Q: What surface of the target does the binder cover?

A: The target is a single-stranded DNA-binding protein, possibly one domain of it. An antibody Fv covers a hydrophobic patch formed by a short helix, a strand and a loop, with polar residues around its rim.

Q: The target sequence is: MITLKGTVSHLKVLKLSNSPLVYFQLDNQHCLIAKHSLNFLADVENGMQVIVGGQFNSRNQFVAAKYAVLGKTRIMIDMENFQQSHSIS

The starting Fv is: VH: EVQLVQSGAEVKKPGESLKISCKGSGYDLTRSLAGWVRQMPGKGLEWMGDIFPLKSLTTYSEKFKVQVTISADKSISTAYLQWSSLKASDTAMYYCARRLFSDFDDGSVGEEYWGQGTLVTVSS VL: DIVMTQTPLSLSVTPGQPASISCRSSQSLLDSDDDNLLHWYLQKPGQSPQLLIYKASNRASGVPDRFSGSGSGTDFTLKISRVEAEDVGVYYCSQDLETPYTFGQGTKVEIK

Here is the predicted structure of the unmutated complex.
Amino acid sequence: MITLKGTVSHLKVLKLSNSPLVYFQLDNQHCLIAKHSLNFLADVENGMQVIVGGQFNSRNQFVAAKYAVLGKTRIMIDMENFQQSHSIS
Amino acid sequence: EVQLVQSGAEVKKPGESLKISCKGSGYDLTRSLAGWVRQMPGKGLEWMGDIFPLKSLTTYSEKFKVQVTISADKSISTAYLQWSSLKASDTAMYYCARRLFSDFDDGSVGEEYWGQGTLVTVSS
Amino acid sequence: DIVMTQTPLSLSVTPGQPASISCRSSQSLLDSDDDNLLHWYLQKPGQSPQLLIYKASNRASGVPDRFSGSGSGTDFTLKISRVEAEDVGVYYCSQDLETPYTFGQGTKVEIK
């Protein structure tokens, strides 16, 4: 499994369903996601930084099977740091 | 308890507008697909369309795409089905449903929720 | 459009006896993960539809084990091992592989 990190752009739903087929670019890399993709649509917007895990297909598109949103992760880190500072002090 | 609660029965005349609602209770409707299904009197089930309320993404059956509008208000966990000009042929029961999730998407696999139905009667 | 054809359209069953309903799709319902996107619903009199079987063979939450689904591709079967009075209603198969999502015509199950 390969990991890529970058900024999301050109996010587009190719087929809406309970497991939608979603296209996006990660910097200049063409990507697809169909696993966990309804959650991906809920969590991800253009301009967000994400880490994706997956593999390339025969057409040099990256097919993601996993994702993590860095902006959302930063928000949670900030919330955890707040909780830790009140507990430690 | 997860529930979909639909607005009450409607008696309308041809040419009138109508907007019926489906509110999620006990869960956040906005992070799942909500669908509308028509059942004409004595007939089977017909899928009309789906919405993903959080992003206002819709898919319609071509049969219904021109006849109705599907929308949502994510702030109150509510989906809508709307007609601008009702016809007598719109007389039917209308169900909303939370669509089944795959094993990949969350812990609600094997669960699907349907509203109680909204009977719409259009007669002169 | 994917056409879903159910047989029989009506079924009269003695309580305690088995019942079998067939659903045929006009094209394969296998998705890219080899899941059959075929589902079975029961609509009891005066009620909303309820999910019985999803992805051809998986029982929905709370559904008794007397209900089972089988089949793949284009041919699917719902079986009730022992029909009970509470099982009366109209059974529908459905597909959500391609829009428009479609249902079978329904099979009305009655007690003799």

How should I read the trials?

A: Each variant is compared with the baseline, the best design so far. All structures and binding effects are predictions from scoring modelled interfaces, not measurements. Binder residues are marked heavy or light and numbered sequentially along each chain.

Q: Trial 1 makes heavy L33V and R99L. What happens?

A: Heavy L33 rests against target L16, N18 and L38, while heavy R99 grazes target N18. The variant is far inferior by the score and has no reliable pose. Shortening either side chain may leave a gap.

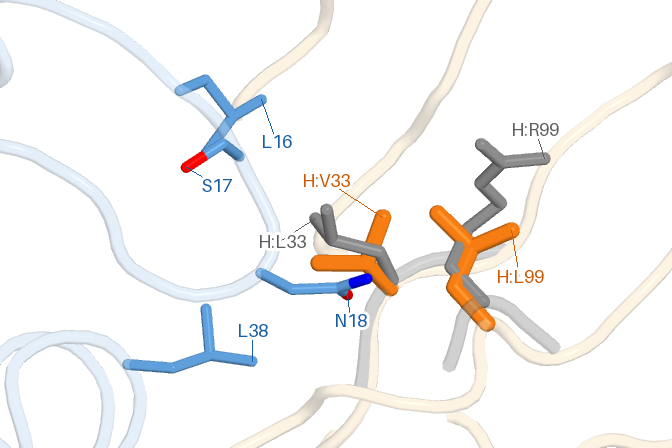
Heavy L33V and R99L are overlaid on the baseline pose near target L16, N18 and L38, with old side chains gray, new ones orange and target residues blue. Only one of the repeated predictions is pictured each time, with dashes for its possible hydrogen bonds; a bond that most other predictions lack is treated as absent in the text.

Q: What about heavy R31I and L33W in trial 2?

A: Heavy R31 forms a salt bridge with target D43, and heavy L33 meets the hydrophobic patch. By the score, this pair is far inferior. No dependable pose emerges, perhaps because isoleucine cannot pair with aspartate or tryptophan crowds the patch.

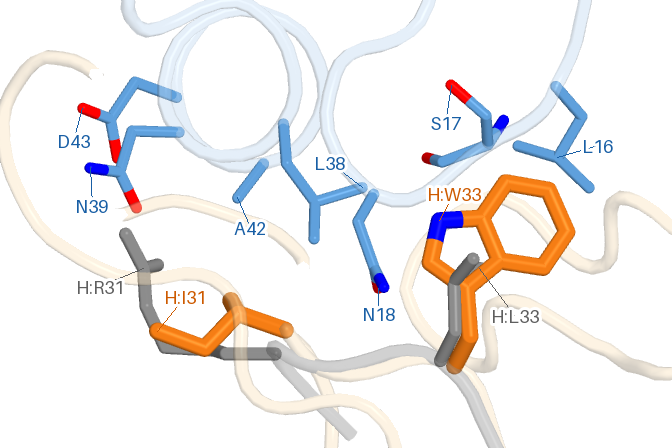
Heavy R31I and L33W are overlaid on the baseline pose near target L16, L38 and D43.

Q: And trial 3, heavy L100E and E111Y?

A: Neither original residue touches the target steadily. The result is superior by the score and becomes the baseline. The replacements make no steady contact either, though heavy R31 now meets target A42 and heavy F52 meets target L16. Any effect is probably indirect.

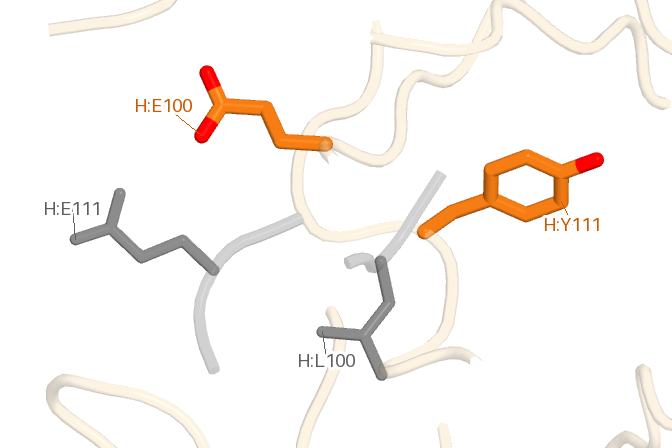
Heavy L100E and E111Y are shown with the old binder laid onto the new pose.

Q: How do heavy F101N and D103L fare in trial 4?

A: Heavy F101 lies against target L38 and N39, and heavy D103 forms a salt bridge with target R74. The score rates the variant inferior. Heavy N101 hydrogen-bonds to target N39, which heavy L103 only brushes. That bond may not repay the lost ring packing and charge pairing.

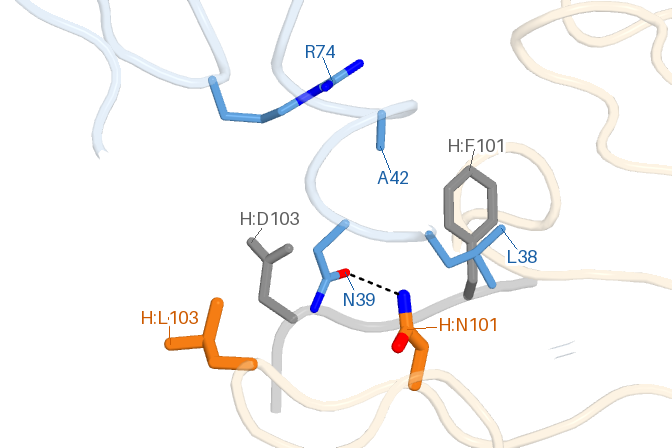
Heavy F101N and D103L appear with target L38, N39 and R74.

Q: Trial 5 brings heavy F52L and L54M. What changes?

A: In CDR-H2, heavy F52 touches target L16, L41 and A42, and heavy L54 touches target A42 and N81. This version is inferior by the score. Both replacements lose target A42 while keeping the other contacts, suggesting that covering this small helix residue matters.

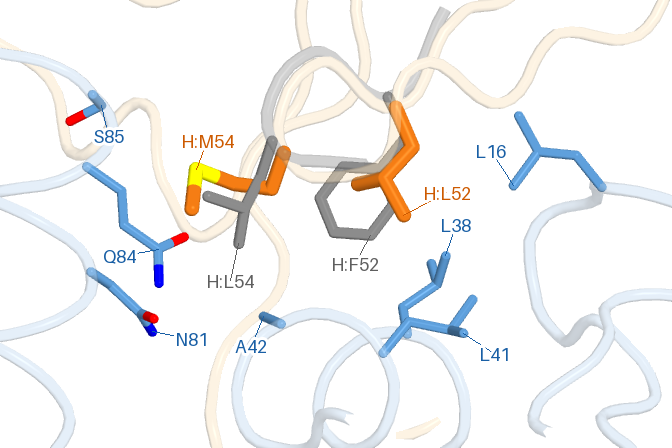
Heavy F52L and L54M appear with target L16, L41, A42 and N81.

Q: What of heavy K55E and S108N in trial 6?

A: Heavy K55 hydrogen-bonds to the backbone of target L41, and heavy S108 sits against target N18. The pair proves far inferior by the score, with no trustworthy pose. Glutamate cannot donate lysine's hydrogen bond, which may contribute.

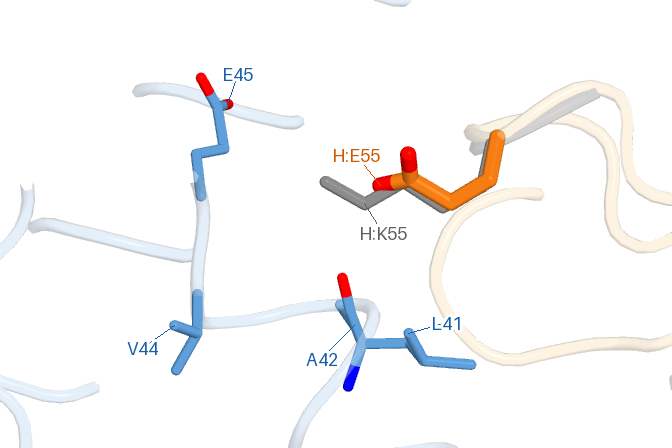
Heavy K55E is overlaid on the baseline pose near target L41, V44 and E45.

Q: And heavy R99N with F101Y in trial 7?

A: In this baseline, heavy R99 hydrogen-bonds to target N18, while heavy F101 covers target L38 and N39. By the score, the variant is far inferior. Heavy N99 only grazes target N18, and heavy Y101 keeps target N39 but loses L38. Asparagine may be too short, and the added hydroxyl may suit the patch poorly.

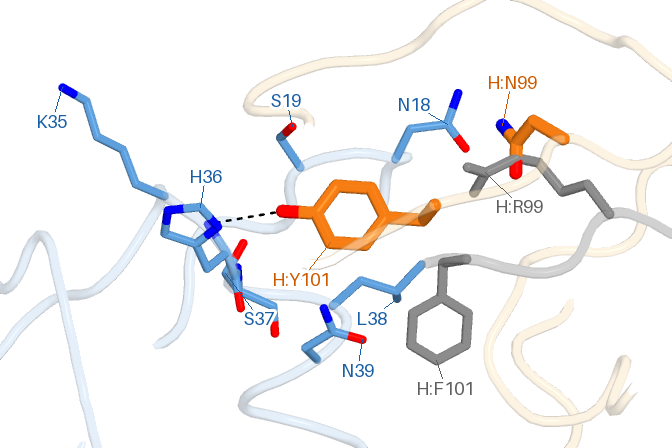
Heavy R99N and F101Y appear with target N18, L38 and N39.

Q: Trial 8 makes heavy E100L and D103A. What follows?

A: Heavy E100 has no steady contact, and heavy D103 pairs with target R74. The variant is superior by the score and becomes the baseline, retaining heavy Y111. The restored heavy L100 still lacks a steady partner, while heavy A103 rests against target R74. The salt bridge seems dispensable, but the contacts do not explain the gain.

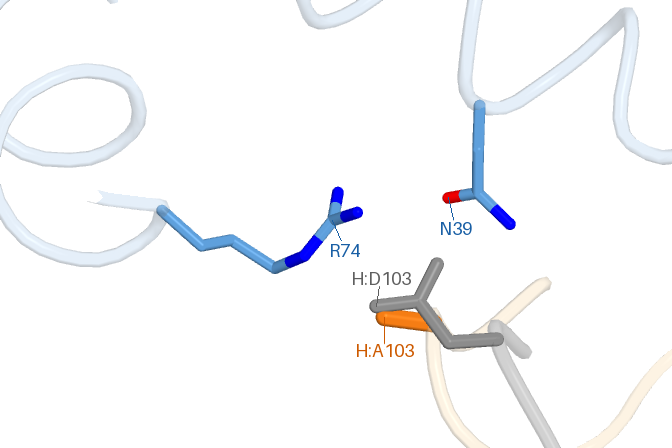
Heavy D103A appears with target N39 and R74.

Q: What do heavy L54F and L57P do in trial 9?

A: Heavy L54 touches target A42 and N81, and heavy L57 touches target V13 and L16. The score finds the pair superior, so both enter the baseline. Heavy F54 keeps the leucine's partners and adds target Q84 and S85, while heavy P57 keeps only target V13. The larger ring plausibly bridges two helices better, though proline may also help by stiffening the loop.

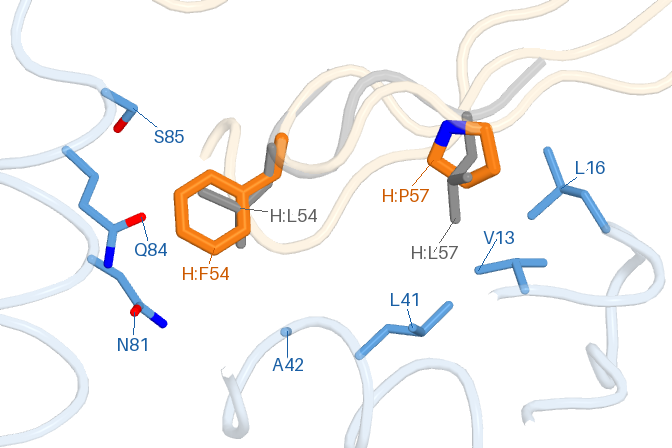
Heavy L54F and L57P appear with target V13, A42, N81, Q84 and S85.

Q: How about trial 10, heavy R31E and F52W?

A: Heavy R31 now forms salt bridges with target D43 and D78 and hydrogen-bonds to target N39. Heavy F52 covers target L16, L41 and A42. The outcome is far inferior by the score, and the pose is uncertain. The two aspartates probably repel glutamate, and tryptophan may be too bulky.

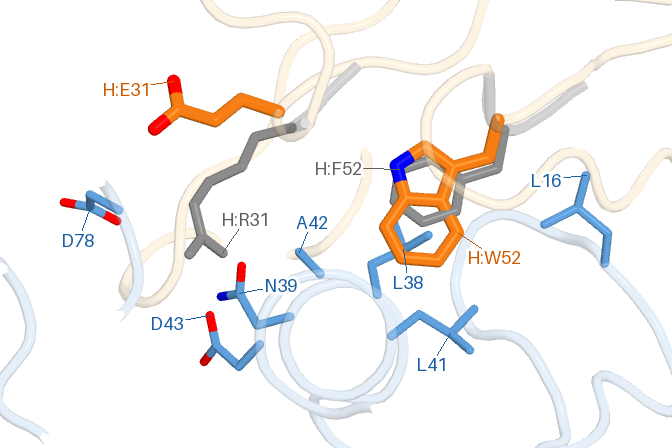
Heavy R31E and F52W are overlaid on the baseline pose near target L41, A42, D43 and D78.

Q: And heavy R99Y with D106T in trial 11?

A: Heavy R99 hydrogen-bonds to target N18. Heavy D106 does so to target H36 and also touches target N39. This variant ranks as inferior by the score. Heavy Y99 lies against target N18 and L38, and heavy T106 against target H36, but both hydrogen bonds vanish. Packing alone seems a poor replacement at this polar rim.

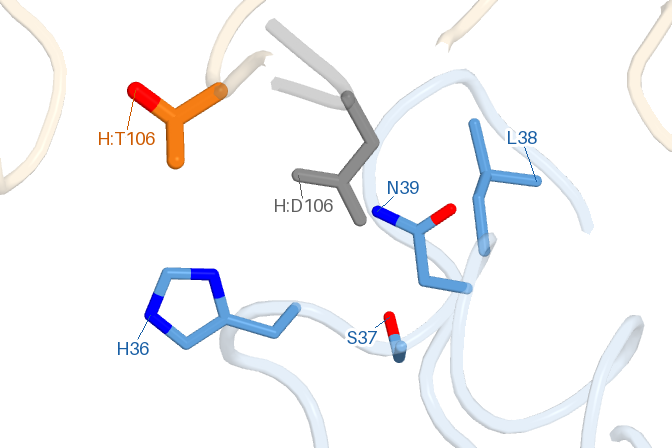
Heavy D106T appears with target H36 and N39.

Q: Trial 12 makes heavy F54A and P57L. How does it compare?

A: Heavy F54 spans target A42, N81, Q84 and S85, and heavy P57 touches target V13. By the score, the result is inferior. Heavy L57 still reaches target V13, but heavy A54 has no steady contact, making the missing ring the likelier cause.

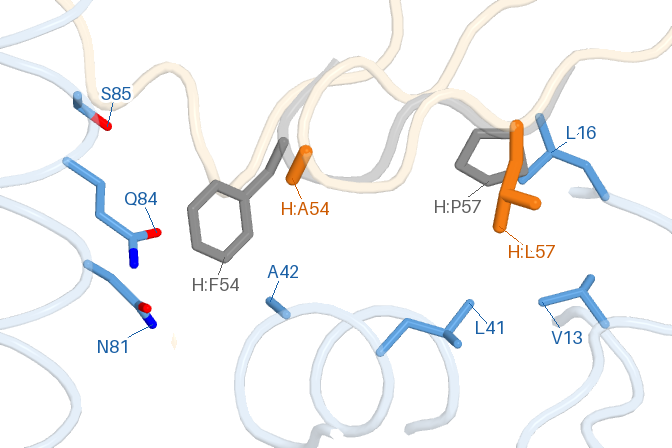
Heavy F54A and P57L appear with target V13, A42, N81, Q84 and S85.

Q: What about heavy F54M and D106S in trial 13?

A: Heavy F54 bridges the two helices, and heavy D106 bonds to target H36. The score marks this pair inferior. Heavy M54 finds no lasting contact, and heavy S106 touches target L38 instead. Flexible methionine may not replace a flat ring, and serine may be too short for the bond.

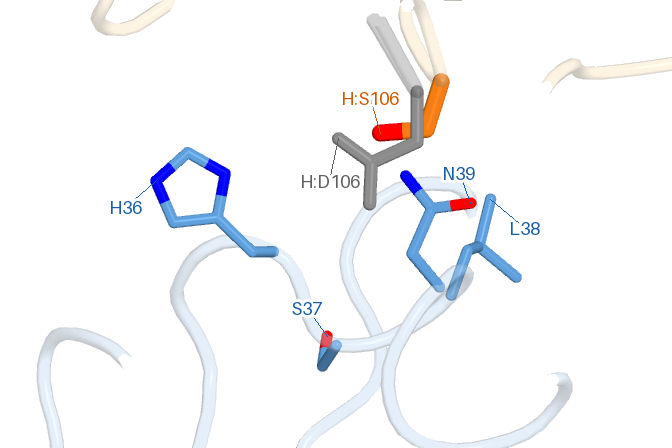
Heavy D106S appears with target H36, L38 and N39.

Q: And trial 14, heavy F54A with light D96S?

A: Heavy F54 lies across the helices, while light D96 hydrogen-bonds to target N18. The variant is far inferior by the score. Light S96 keeps that bonding, but heavy A54 loses contact and heavy D106 loses its bond to target H36. Those losses may explain the drop, though a cost from the light substitution remains possible.

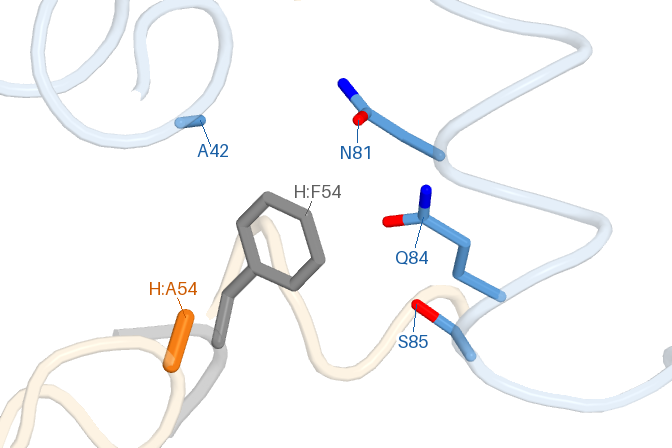
Heavy F54A appears with target A42, N81, Q84 and S85.

Q: How do heavy D106Q and light Y101T fare in trial 15?

A: Heavy D106 bonds to target H36, and light Y101 to the backbone and side chain of target N18. Together the substitutions are inferior by the score. Heavy Q106 merely rests against target H36, and light T101 has no steady partner, again suggesting that the rim's hydrogen bonds count.

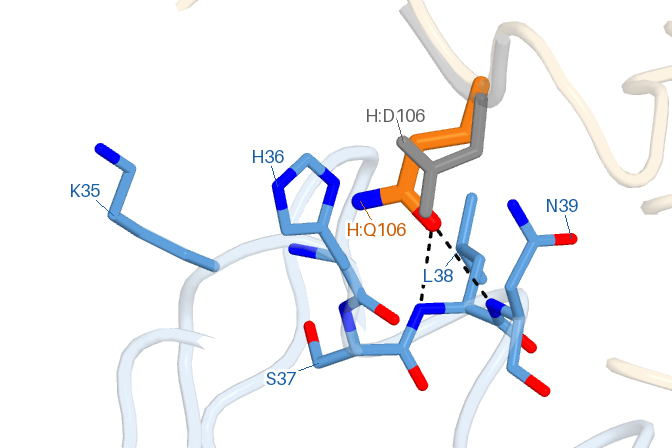
Heavy D106Q appears with target K35, H36 and N39.

Q: Trial 16 pairs heavy L29M with P57L. What results?

A: Heavy L29 brushes target S85, and heavy P57 touches target V13. The score places the variant as far inferior. Heavy M29 loses contact, heavy L57 adds target L16, and heavy K55 loses a backbone bond to target V44. The loops may shift, but the contacts do not clearly explain so large a drop.

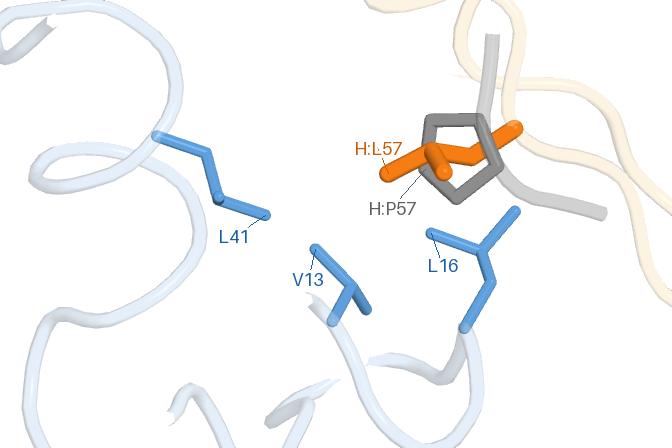
Heavy P57L appears with target V13, L16 and L41.

Q: What of heavy R31V and A103D in trial 17?

A: Heavy R31 pairs with target D43 and D78. Heavy A103 touches target R74 and bonds through its backbone to target N39. This pair is far inferior by the score and yields no reliable pose. Earlier baselines tolerate heavy D103, so losing arginine is the likelier cause.

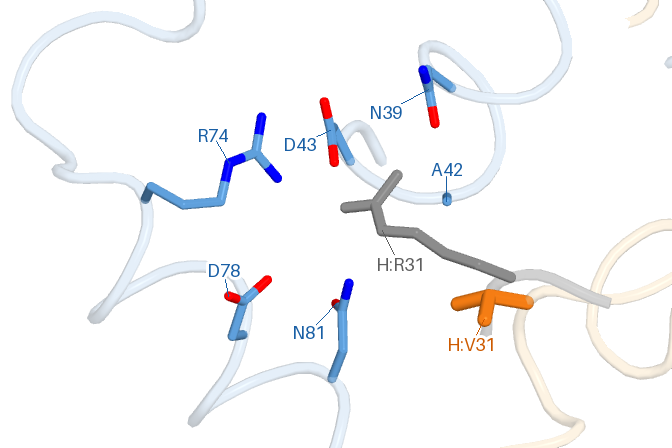
Heavy R31V is overlaid on the baseline pose near target N39, D43 and D78.

Q: And heavy L33Y with light D96Q in trial 18?

A: Heavy L33 sits against target L16 and L38, and light D96 bonds to target N18. By the score, the variant is far inferior, and its placement is uncertain. Either larger side chain could crowd the interface.

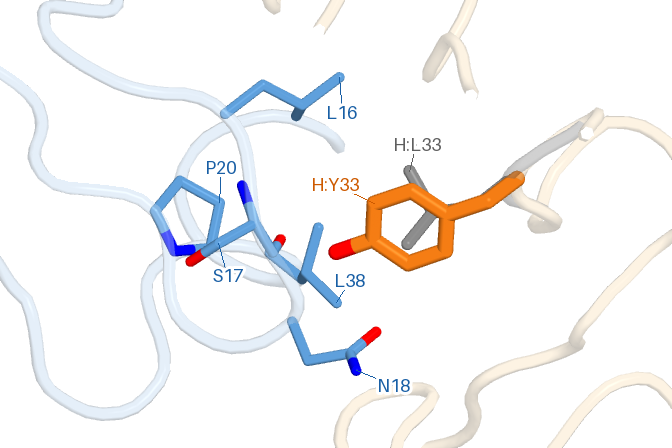
Heavy L33Y is overlaid on the baseline pose near target L16, N18 and L38.

Q: Which design ranks highest overall?

A: The trial 9 design, carrying heavy L54F, L57P, D103A and E111Y. It is far superior to the start by the score, and its interface is predicted with confidence.

Its sequence is: VH: EVQLVQSGAEVKKPGESLKISCKGSGYDLTRSLAGWVRQMPGKGLEWMGDIFPFKSPTTYSEKFKVQVTISADKSISTAYLQWSSLKASDTAMYYCARRLFSAFDDGSVGYEYWGQGTLVTVSS VL: DIVMTQTPLSLSVTPGQPASISCRSSQSLLDSDDDNLLHWYLQKPGQSPQLLIYKASNRASGVPDRFSGSGSGTDFTLKISRVEAEDVGVYYCSQDLETPYTFGQGTKVEIK

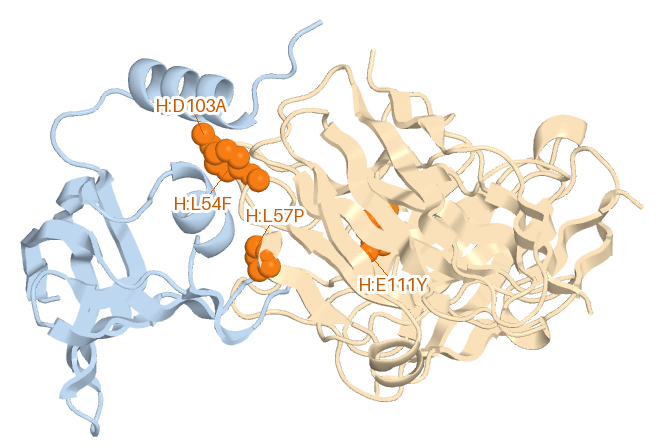
The final complex shows the target in pale blue and the binder in pale orange, with side chains that differ from the start as orange spheres.

Q: What does this target want from a binder?

A: The predictions favor a hydrophobic centre, with heavy L33, F52 and F101 covering target L16, L38, L41 and A42. Beside it, they favor a ring at heavy 54 reaching target N81, Q84 and S85, together with proline at heavy 57.

At the rim, they favor positive heavy R31 facing target D43 and D78, and side chains that hydrogen-bond: heavy K55 to the target backbone, heavy D106 to target H36, and heavy R99, light D96 and light Y101 to target N18.

They disfavor resizing heavy 33 or 52, removing the positive charge at heavy 31 or 55, dropping the ring at heavy 54, and trading rim hydrogen bonds for packing. Because the substitutions come in pairs, each single-position preference remains an inference.